Client: The target is the ribosome maturation factor RimM from Burkholderiales: MVRSARPARERVPLKIGAEARRAAGTRAEQVLAPVTDAPDDLVELGYIGDAYGIRGWIKVQPHTGEGESLLSADCWYFRRPGESTYTKADVMFSRAHSGTVVAQLRGSDNRTAAEALKGLQVWVPRSAFPSAGDDEFYWVDLIGAQVTNLQDESLGKVVGLLDNGVHTVLRVAYESPAADDKPAKTAERLIPFVGQYVQTVDVDAGRIVVDWGLDY

The starting minibinder is: REIIAKEEKYKLFGEIMEIAMKLSEKNPKLDKYYDKLYDLLFKAKKNPKYRGEAFEAFEEMLKKAKQ

Predicted structure:
């Protein structure tokens, strides 16, 4: 028998198979509060996987391997893929666990409630991220930055990052002009995000200066 | 002076609560200790004056778990 503390009132009879499964769907609505004016700086940080234990904790798989912005936030926002509206919940407790974040949301107090949350995207406002240290930069702040070299030549715009197991690498998109009856197309430069090549990063200006040539 | 930075303190509270959750799953007699600790730890996140009580509740639960 899986044992948990009972609330002050017992309300549910035993042996409620099909109704329990349908009630699991509506338990997500009991945990998640609707949001009409979502913050304009929400960043998708991961998604909810399986329930963790029997007391309503969930596993969150971070999109990056760090999860620190998830751990620092007192409130998470949620959305299903393809939906336009958010919900939110208070984060009662969270901790890093084997490359995931485990957490308990307010109102998610049993496994059925936690299982109803599976598949939700987890979003946190950028303003709620911990302050970065010197020479530390969030990936979300680097995407969209204009990249120039030491000769003040444009190399393109950061459209993403890669982790090659040793370094972070900027994916810098630029337009390759039409040539030889071929249409213009987007190409990418792969620039290692390391001090040898990166001279300055100005997040507020959206600008990165690198020691990198146009023909690299 | 606080011994643990703010971020480390929040991480410690999550660690304590996860340990307590696992202990209570193994031994239902710990359910009331889990509930007390949960309440005190959440209060301690909001107000440092509850940290002493929260830590004592955790030690009490650990002691009971050894019986």
């Amino acid at each position: 028998m899986v044992r948990s503390a009972r609330p002050a009132r017992e309300r549910v009879p035993l042996k409620i198979g099909a109704e329990a499964r349908r009630a699991a769907g509506t338990r997500a609505e009991q945990v998640l509060a609707p949001v009409t004016d979502a913050p304009d700086d929400l960043v998708e940080l991961g998604y909810i996987g399986d329930a963790y234990g029997i007391r309503g904790w969930i596993k969150v798989q971070p999109h990056t391997g760090e999860g620190e912005s998830l751990l620092s936030a007192d409130c998470w926002y949620f959305r299903r893929p393809g939906e336009s509206t958010y919900t939110k919940a208070d984060v009662m407790f969270s901790r890093a666990h084997s490359g995931t974040v485990v957490a308990q949301l307010r109102g998610s107090d049993n496994r059925t409630a936690a299982e109803a949350l599976k598949g939700l995207q987890v979003w946190v406002p950028r303003s709620a991220f911990p302050s970065a240290g010197d020479d530390e930069f969030y990936w979300v702040d680097l995407i969209g930055a204009q990249v120039t070299n030491l000769q003040d030549e444009s190399l393109g715009k950061v459209v993403g990052l890669l982790d090659n197991g040793v370094h972070t690498v900027l994916r810098v998109a630029y337009e390759s002009p039409a040539a030889d009856d071929k249409p213009a197309k987007t190409a990418e430069r792969l620039i290692p995000f390391v001090g040898q090549y990166v001279q300055t990063v100005d997040v507020d200006a959206g600008r990165i200066v690198v020691d990198w040539g146009l023909d690299y | 002076r606080e011994i643990i930075a703010k971020e480390e303190k929040y991480k410690l509270f999550g660690e304590i609560m996860e340990i307590a959750m696992k202990l209570s799953e193994k031994n239902p007699k710990l359910d009331k200790y889990y509930d007390k600790l949960y309440d005190l730890l959440f209060k301690a996140k909001k107000n440092p004056k509850y940290r002493g009580e929260a830590f004592e509740a955790f030690e009490e639960m650990l002691k009971k778990a050894k019986q």

Consultant: Every structure and change in binding described here is predicted, not measured.

Client: What do E18D, K22L, D35P and F42N do together?

Consultant: Binder Glu18 lies against target Tyr52, Trp57 and Arg95, and Phe42 against target Met92. Lys22 and Asp35 graze target Tyr52 and Arg55. The predicted effect is negative, and the variant has no reliable placement. Proline may disrupt the second helix, but no replacement is tested alone.

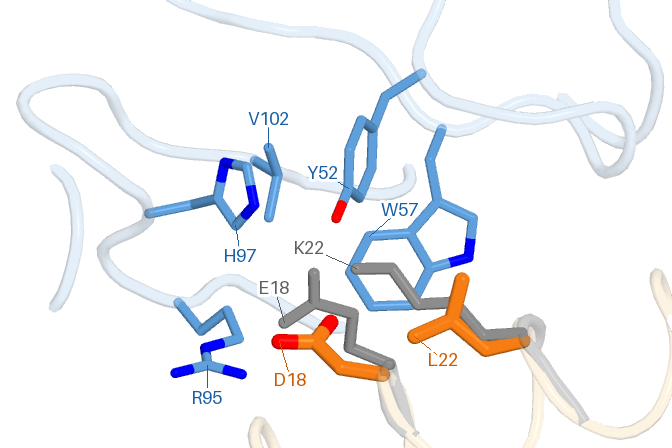
E18D and K22L, with old side chains gray, new ones orange, and target residues including Tyr52, Trp57 and Arg95 blue. Throughout, dashed lines are the polar contacts of just the one model drawn; only those that persist from model to model count as bonds in the text.

Client: And F13L, E25N, Y34F and F42Y?

Consultant: In that order, the old residues brush target Phe93, hydrogen-bond to the Ile54 backbone, rest on Arg55 and rest on Met92. Predicted binding is reduced. The modelled complex is too uncertain to show why.

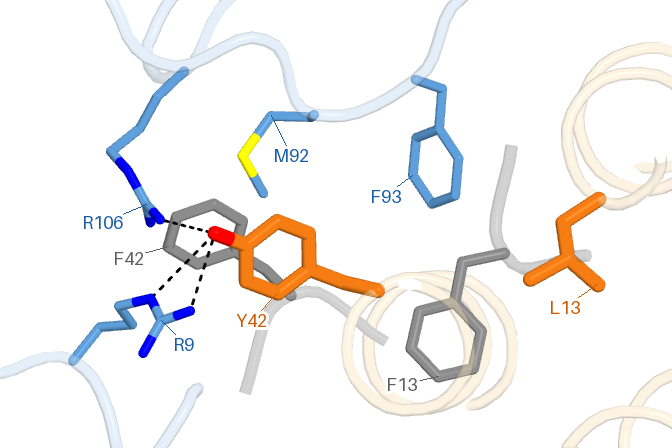
F42Y and F13L near target Met92 and Phe93.

Client: What about E7M?

Consultant: Glu7, in the binder's first helix, has no stable target partner. The replacement is computed to be unfavorable, with no trustworthy geometry to explain it. The starting design stands.

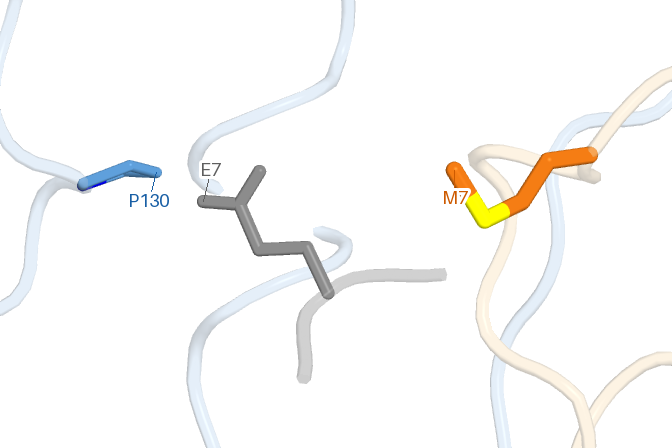
E7M with target Pro130.

Client: How do E15D and E18F fare?

Consultant: Both glutamates form salt bridges with target Arg95, and Glu18 hydrogen-bonds to target Tyr52. The modelled interaction gets stronger, making this the best design so far. The binder shifts, Asp15 keeps its bridge, and Phe18 nestles among target Tyr52, Trp57, Arg95, His97 and Val102. A ring probably fills this largely aromatic pocket better than a carboxylate, though Asp15 may contribute.

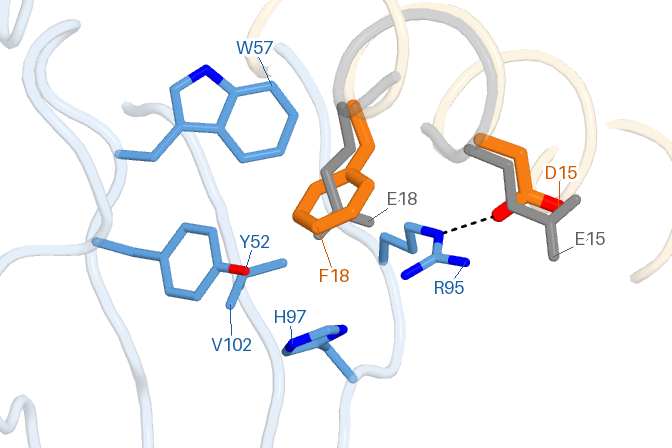
E18F and E15D with target Tyr52, Trp57, Arg95, His97 and Val102.

Client: Suppose F42V is added?

Consultant: Phe42, in the second helix, leans on target Met92 and Phe93. Predicted binding is improved, and Val42 is kept. It touches the same residues, so the contacts leave the gain unexplained; perhaps a smaller hydrophobic group fits more easily.

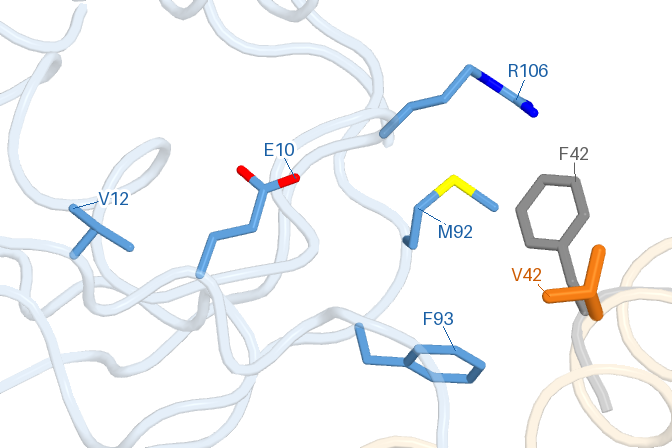
F42V beside target Met92 and Phe93.

Client: What happens with A5F and F18M?

Consultant: Binder Ala5 has no lasting contact, while Phe18 occupies the aromatic pocket. The predicted effect is strongly negative. The binder moves, Phe5 skims target Pro130, and Met18 misses target Val102. Flexible methionine may fill the pocket less well, although Phe5 could share the blame.

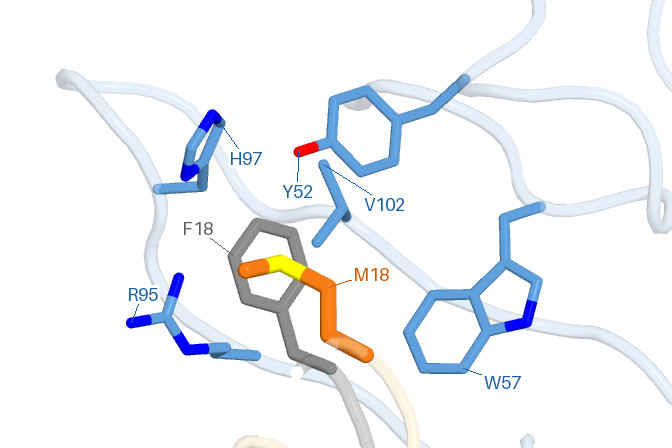
F18M among target Tyr52, Trp57, Arg95, His97 and Val102.

Client: And Y38E?

Consultant: Tyr38, in the second helix, covers target Phe93 and Gln104. The modelled interaction gets much weaker. Glu38 touches target Met92 instead, and a shift brings binder Glu2 near the like charge of target Glu68. This largely hydrophobic patch probably suits a ring better than an acid.

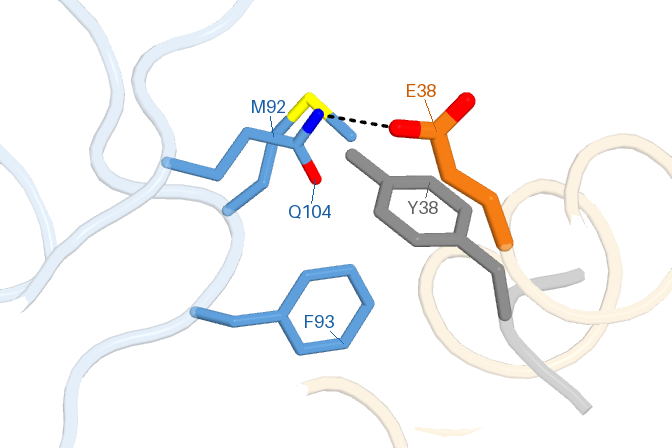
Y38E with target Met92, Phe93 and Gln104.

Client: What does F18Q do?

Consultant: Binder Phe18 spans the pocket from target Tyr52 to Val102. Predicted binding is sharply reduced. Gln18 hydrogen-bonds to Tyr52 but reaches neither His97 nor Val102, and binder Met21 slips off target Trp57. This lone replacement suggests that a polar bond cannot make up for the ring's packing.

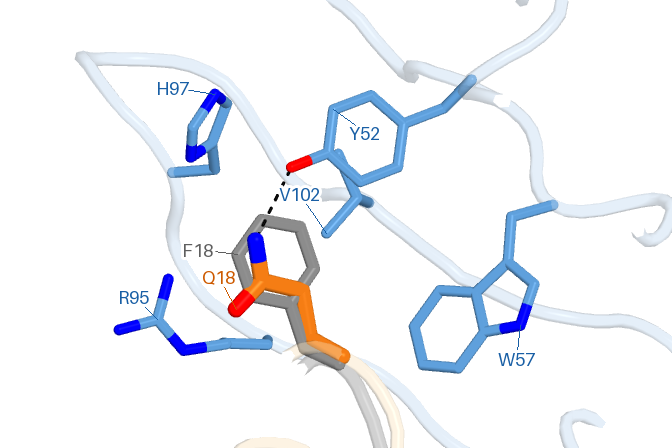
F18Q among target Tyr52, Trp57, His97 and Val102.

Client: How about E25P?

Consultant: Binder Glu25 lies along target Gly53 and Ile54, hydrogen-bonding to the latter's backbone. This is computed to be unfavorable. Pro25 still touches Ile54 but loses the bond, and may also distort the first helix.

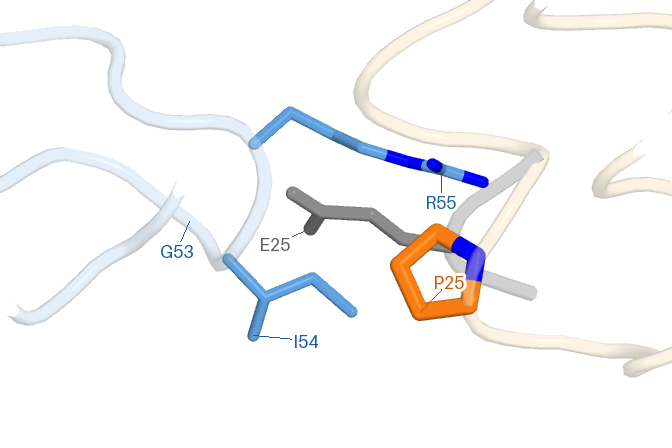
E25P by target Gly53, Ile54 and Arg55.

Client: And S24A with E25D?

Consultant: Binder Ser24 hydrogen-bonds to target Arg55, in the loop that Glu25 holds. The predicted effect is positive, and both carry forward. Ala24 rests on Arg55 and bonds to it through its own backbone. Asp25 keeps the Ile54 bond and gains a salt bridge to Arg55, while binder Asp35 loses its own. The shorter pair seems to fit this loop better.

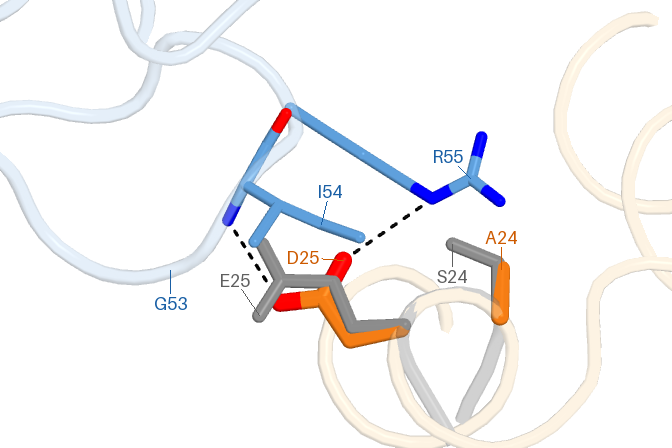
E25D and S24A by target Gly53, Ile54 and Arg55.

Client: What comes of K22E?

Consultant: Binder Lys22 only grazes target Tyr52. The modelled interaction gets stronger, so Glu22 joins the best design so far. Its new hydrogen bond to Tyr52 is the likely reason, as carboxylates are good acceptors.

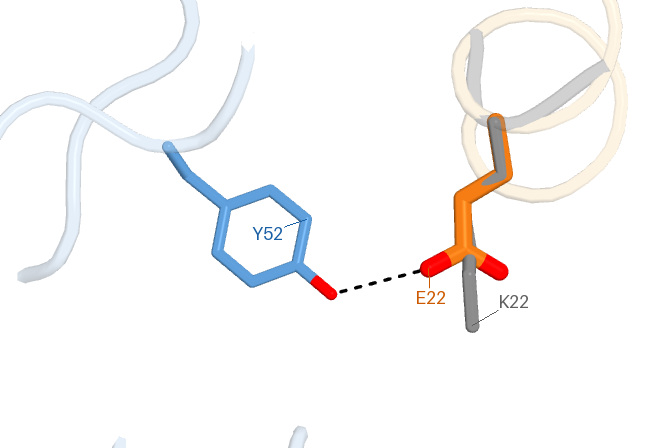
K22E beside target Tyr52.

Client: What about Y38H and K45R?

Consultant: Binder Tyr38 sits on target Met92, Phe93 and Gln104, and Lys45 hydrogen-bonds to the Met92 backbone. Predicted binding is reduced. His38 keeps similar partners, but Arg45 loses the backbone bond and approaches target Arg106. Charge repulsion may contribute, as may the shifted binder's lost hydrogen bonds to target Ile54 and Arg55.

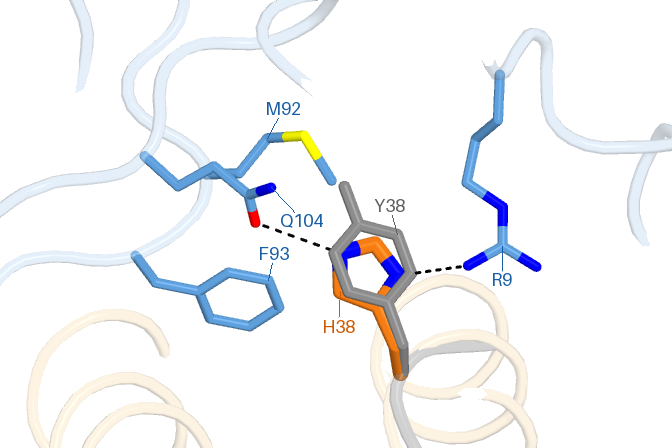
Y38H with target Met92, Phe93 and Gln104.

Client: And E7F?

Consultant: Binder Glu7 now lightly touches target Tyr138. The replacement is computed to be highly unfavorable. Phe7 reaches a hydrophobic patch including target Phe137, Phe193 and Val198, while binder Ala24 leaves target Arg55. The new contacts may draw the binder away from its main site.

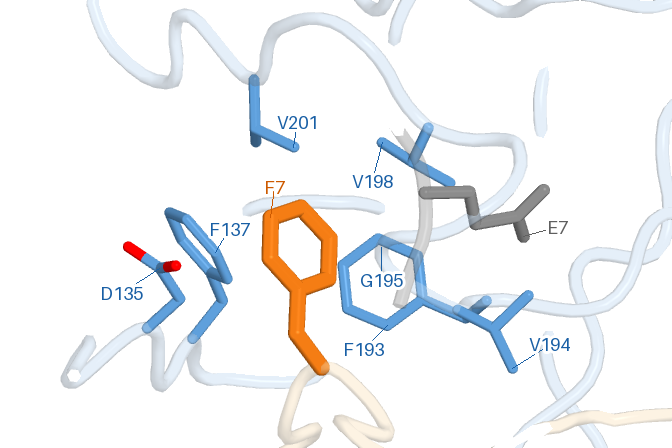
E7F near target Asp135, Phe137, Phe193 and Val198.

Client: How does I4N compare?

Consultant: Binder Ile4 touches target Glu136 and makes backbone hydrogen bonds with target Asp135 and Phe137. Predicted binding is essentially unchanged, and Ile4 stays. Asn4 retains only the Glu136 contact, suggesting that those bonds add little.

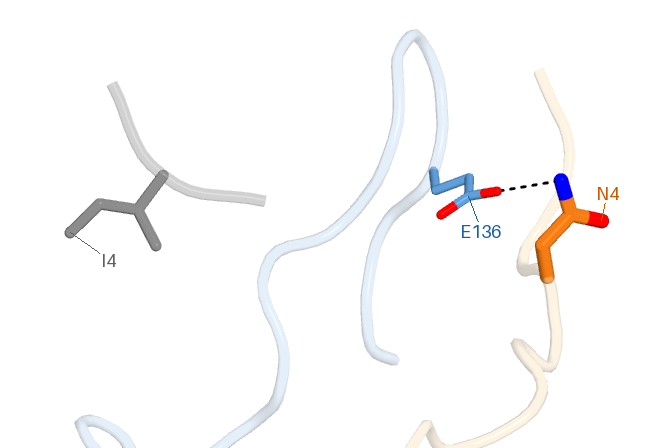
I4N beside target Glu136.

Client: What of R1N, A5V, K9N and L41W?

Consultant: Binder Arg1 pairs with target Asp135, Ala5 meets target Thr168 and Phe193, Lys9 skims target Ser72, and Leu41 rests on target Phe93. The modelled interaction gets far weaker. Of the new residues, only Trp41 holds a steady contact, still with Phe93. Its bulk might displace the binder, but the causes cannot be separated.

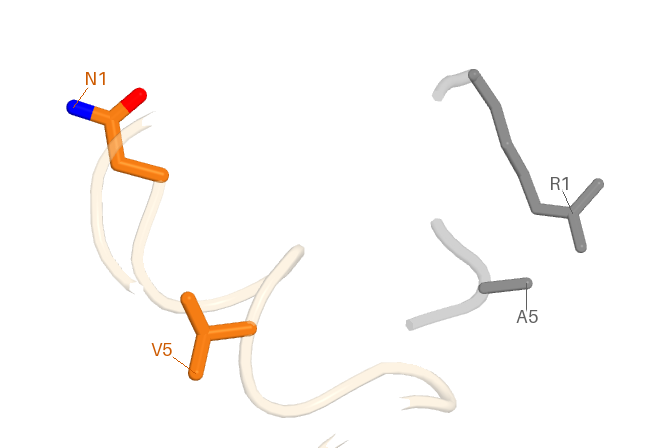
A5V and R1N, with no target residue near enough to draw.

Client: And E8D?

Consultant: Binder Glu8 just reaches target Trp139. The predicted effect is strongly negative. Asp8 brushes target Val194 and Gly195, and binder Ile3 and Ile4 lose packing. The contacts explain little; aspartate's lower tendency to form helices may matter here.

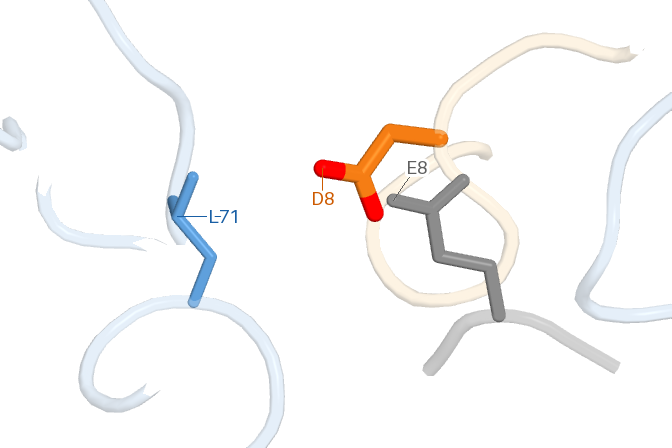
E8D with target Leu71.

Client: What if E8D comes with L41K?

Consultant: Binder Glu8 borders target Trp139, and Leu41 lies against target Phe93. Predicted binding is again greatly reduced. Asp8 has no stable partner, while Lys41 still meets Phe93. Since E8D alone does similar damage, lysine's role is unclear.

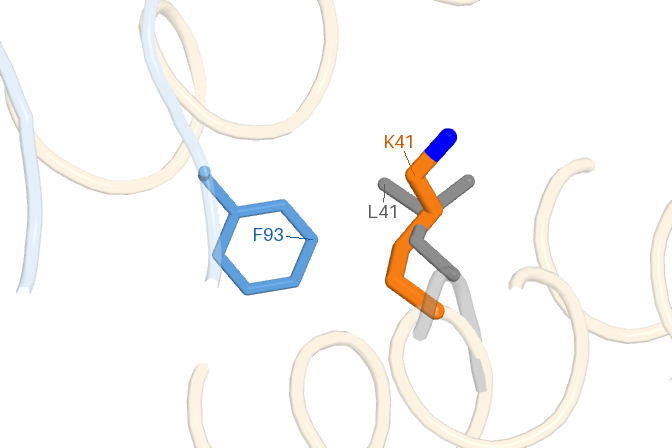
L41K beside target Phe93.

Client: What do R1S, E8Q, Y10K and D31A give?

Consultant: Binder Arg1 and Asp31 form salt bridges with target Asp135 and Arg55, while Glu8 and Tyr10 graze target Trp139 and Asp74. The variant is computed to be favorable and is kept. Ser1 and Gln8 hold no steady contacts, Ala31 hardly reaches Arg55, and binder Ile3 and Ile4 lose contacts. Lys10, however, pairs with Asp74 and hydrogen-bonds to the backbone of target Leu71, Ser72 and Ala73. That plausibly outweighs the losses, though no variant isolates it.

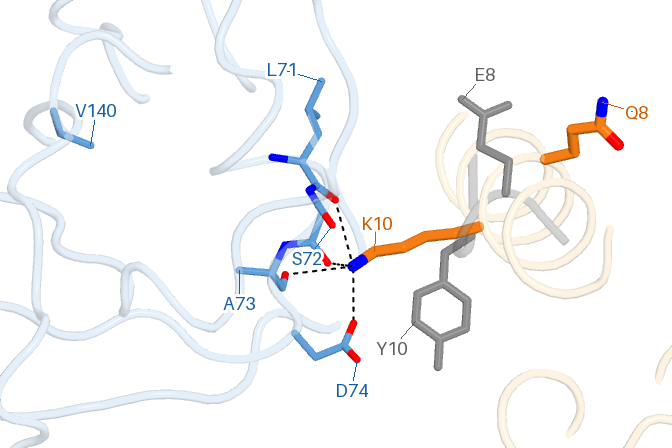
Y10K and E8Q near target Leu71, Ser72, Ala73 and Asp74.

Client: Which design is best overall?

Consultant: That one, with predicted binding greatly improved over the start. It carries R1S, E8Q, Y10K, E15D, E18F, K22E, S24A, E25D, D31A and F42V: SEIIAKEQKKKLFGDIMFIAMELADKNPKLAKYYDKLYDLLVKAKKNPKYRGEAFEAFEEMLKKAKQ

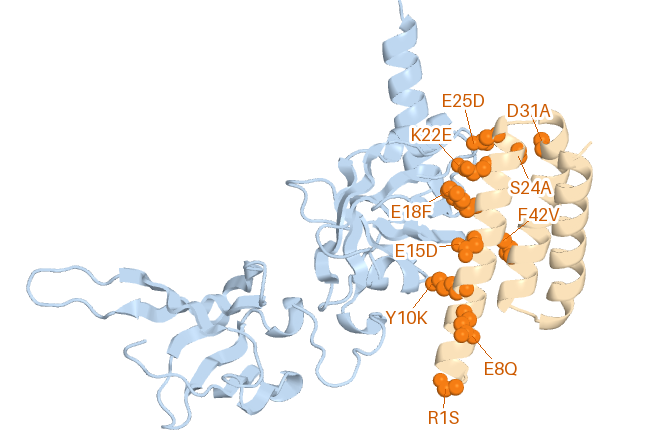
The final complex, with the target pale blue, the binder pale orange and changed side chains as orange spheres.

Client: What does this target want from a binder?

Consultant: The predictions favor a hydrophobic center. Binder Phe18 fills the pocket at target Tyr52, Trp57, His97 and Val102, with binder Met17 and Met21 also against Trp57. Binder Tyr38, Leu41 and a compact Val42 cover the strand around target Met92 and Phe93.

At the rim, they favor matched polar groups: acids at binder positions 15, 22 and 25 for target Arg95, Tyr52 and the Ile54–Arg55 loop, with a small Ala24 alongside. Binder Lys10 serves target Asp74 and the nearby backbone, and Lys45 the backbone of target Met92. Most of these rim assignments rest on combined replacements.

They disfavor trading the rings at 18 and 38 for flexible polar side chains, as well as proline at 25, aspartate at 8 and large hydrophobic residues at 7. Contacts from the binder's first few residues appear dispensable.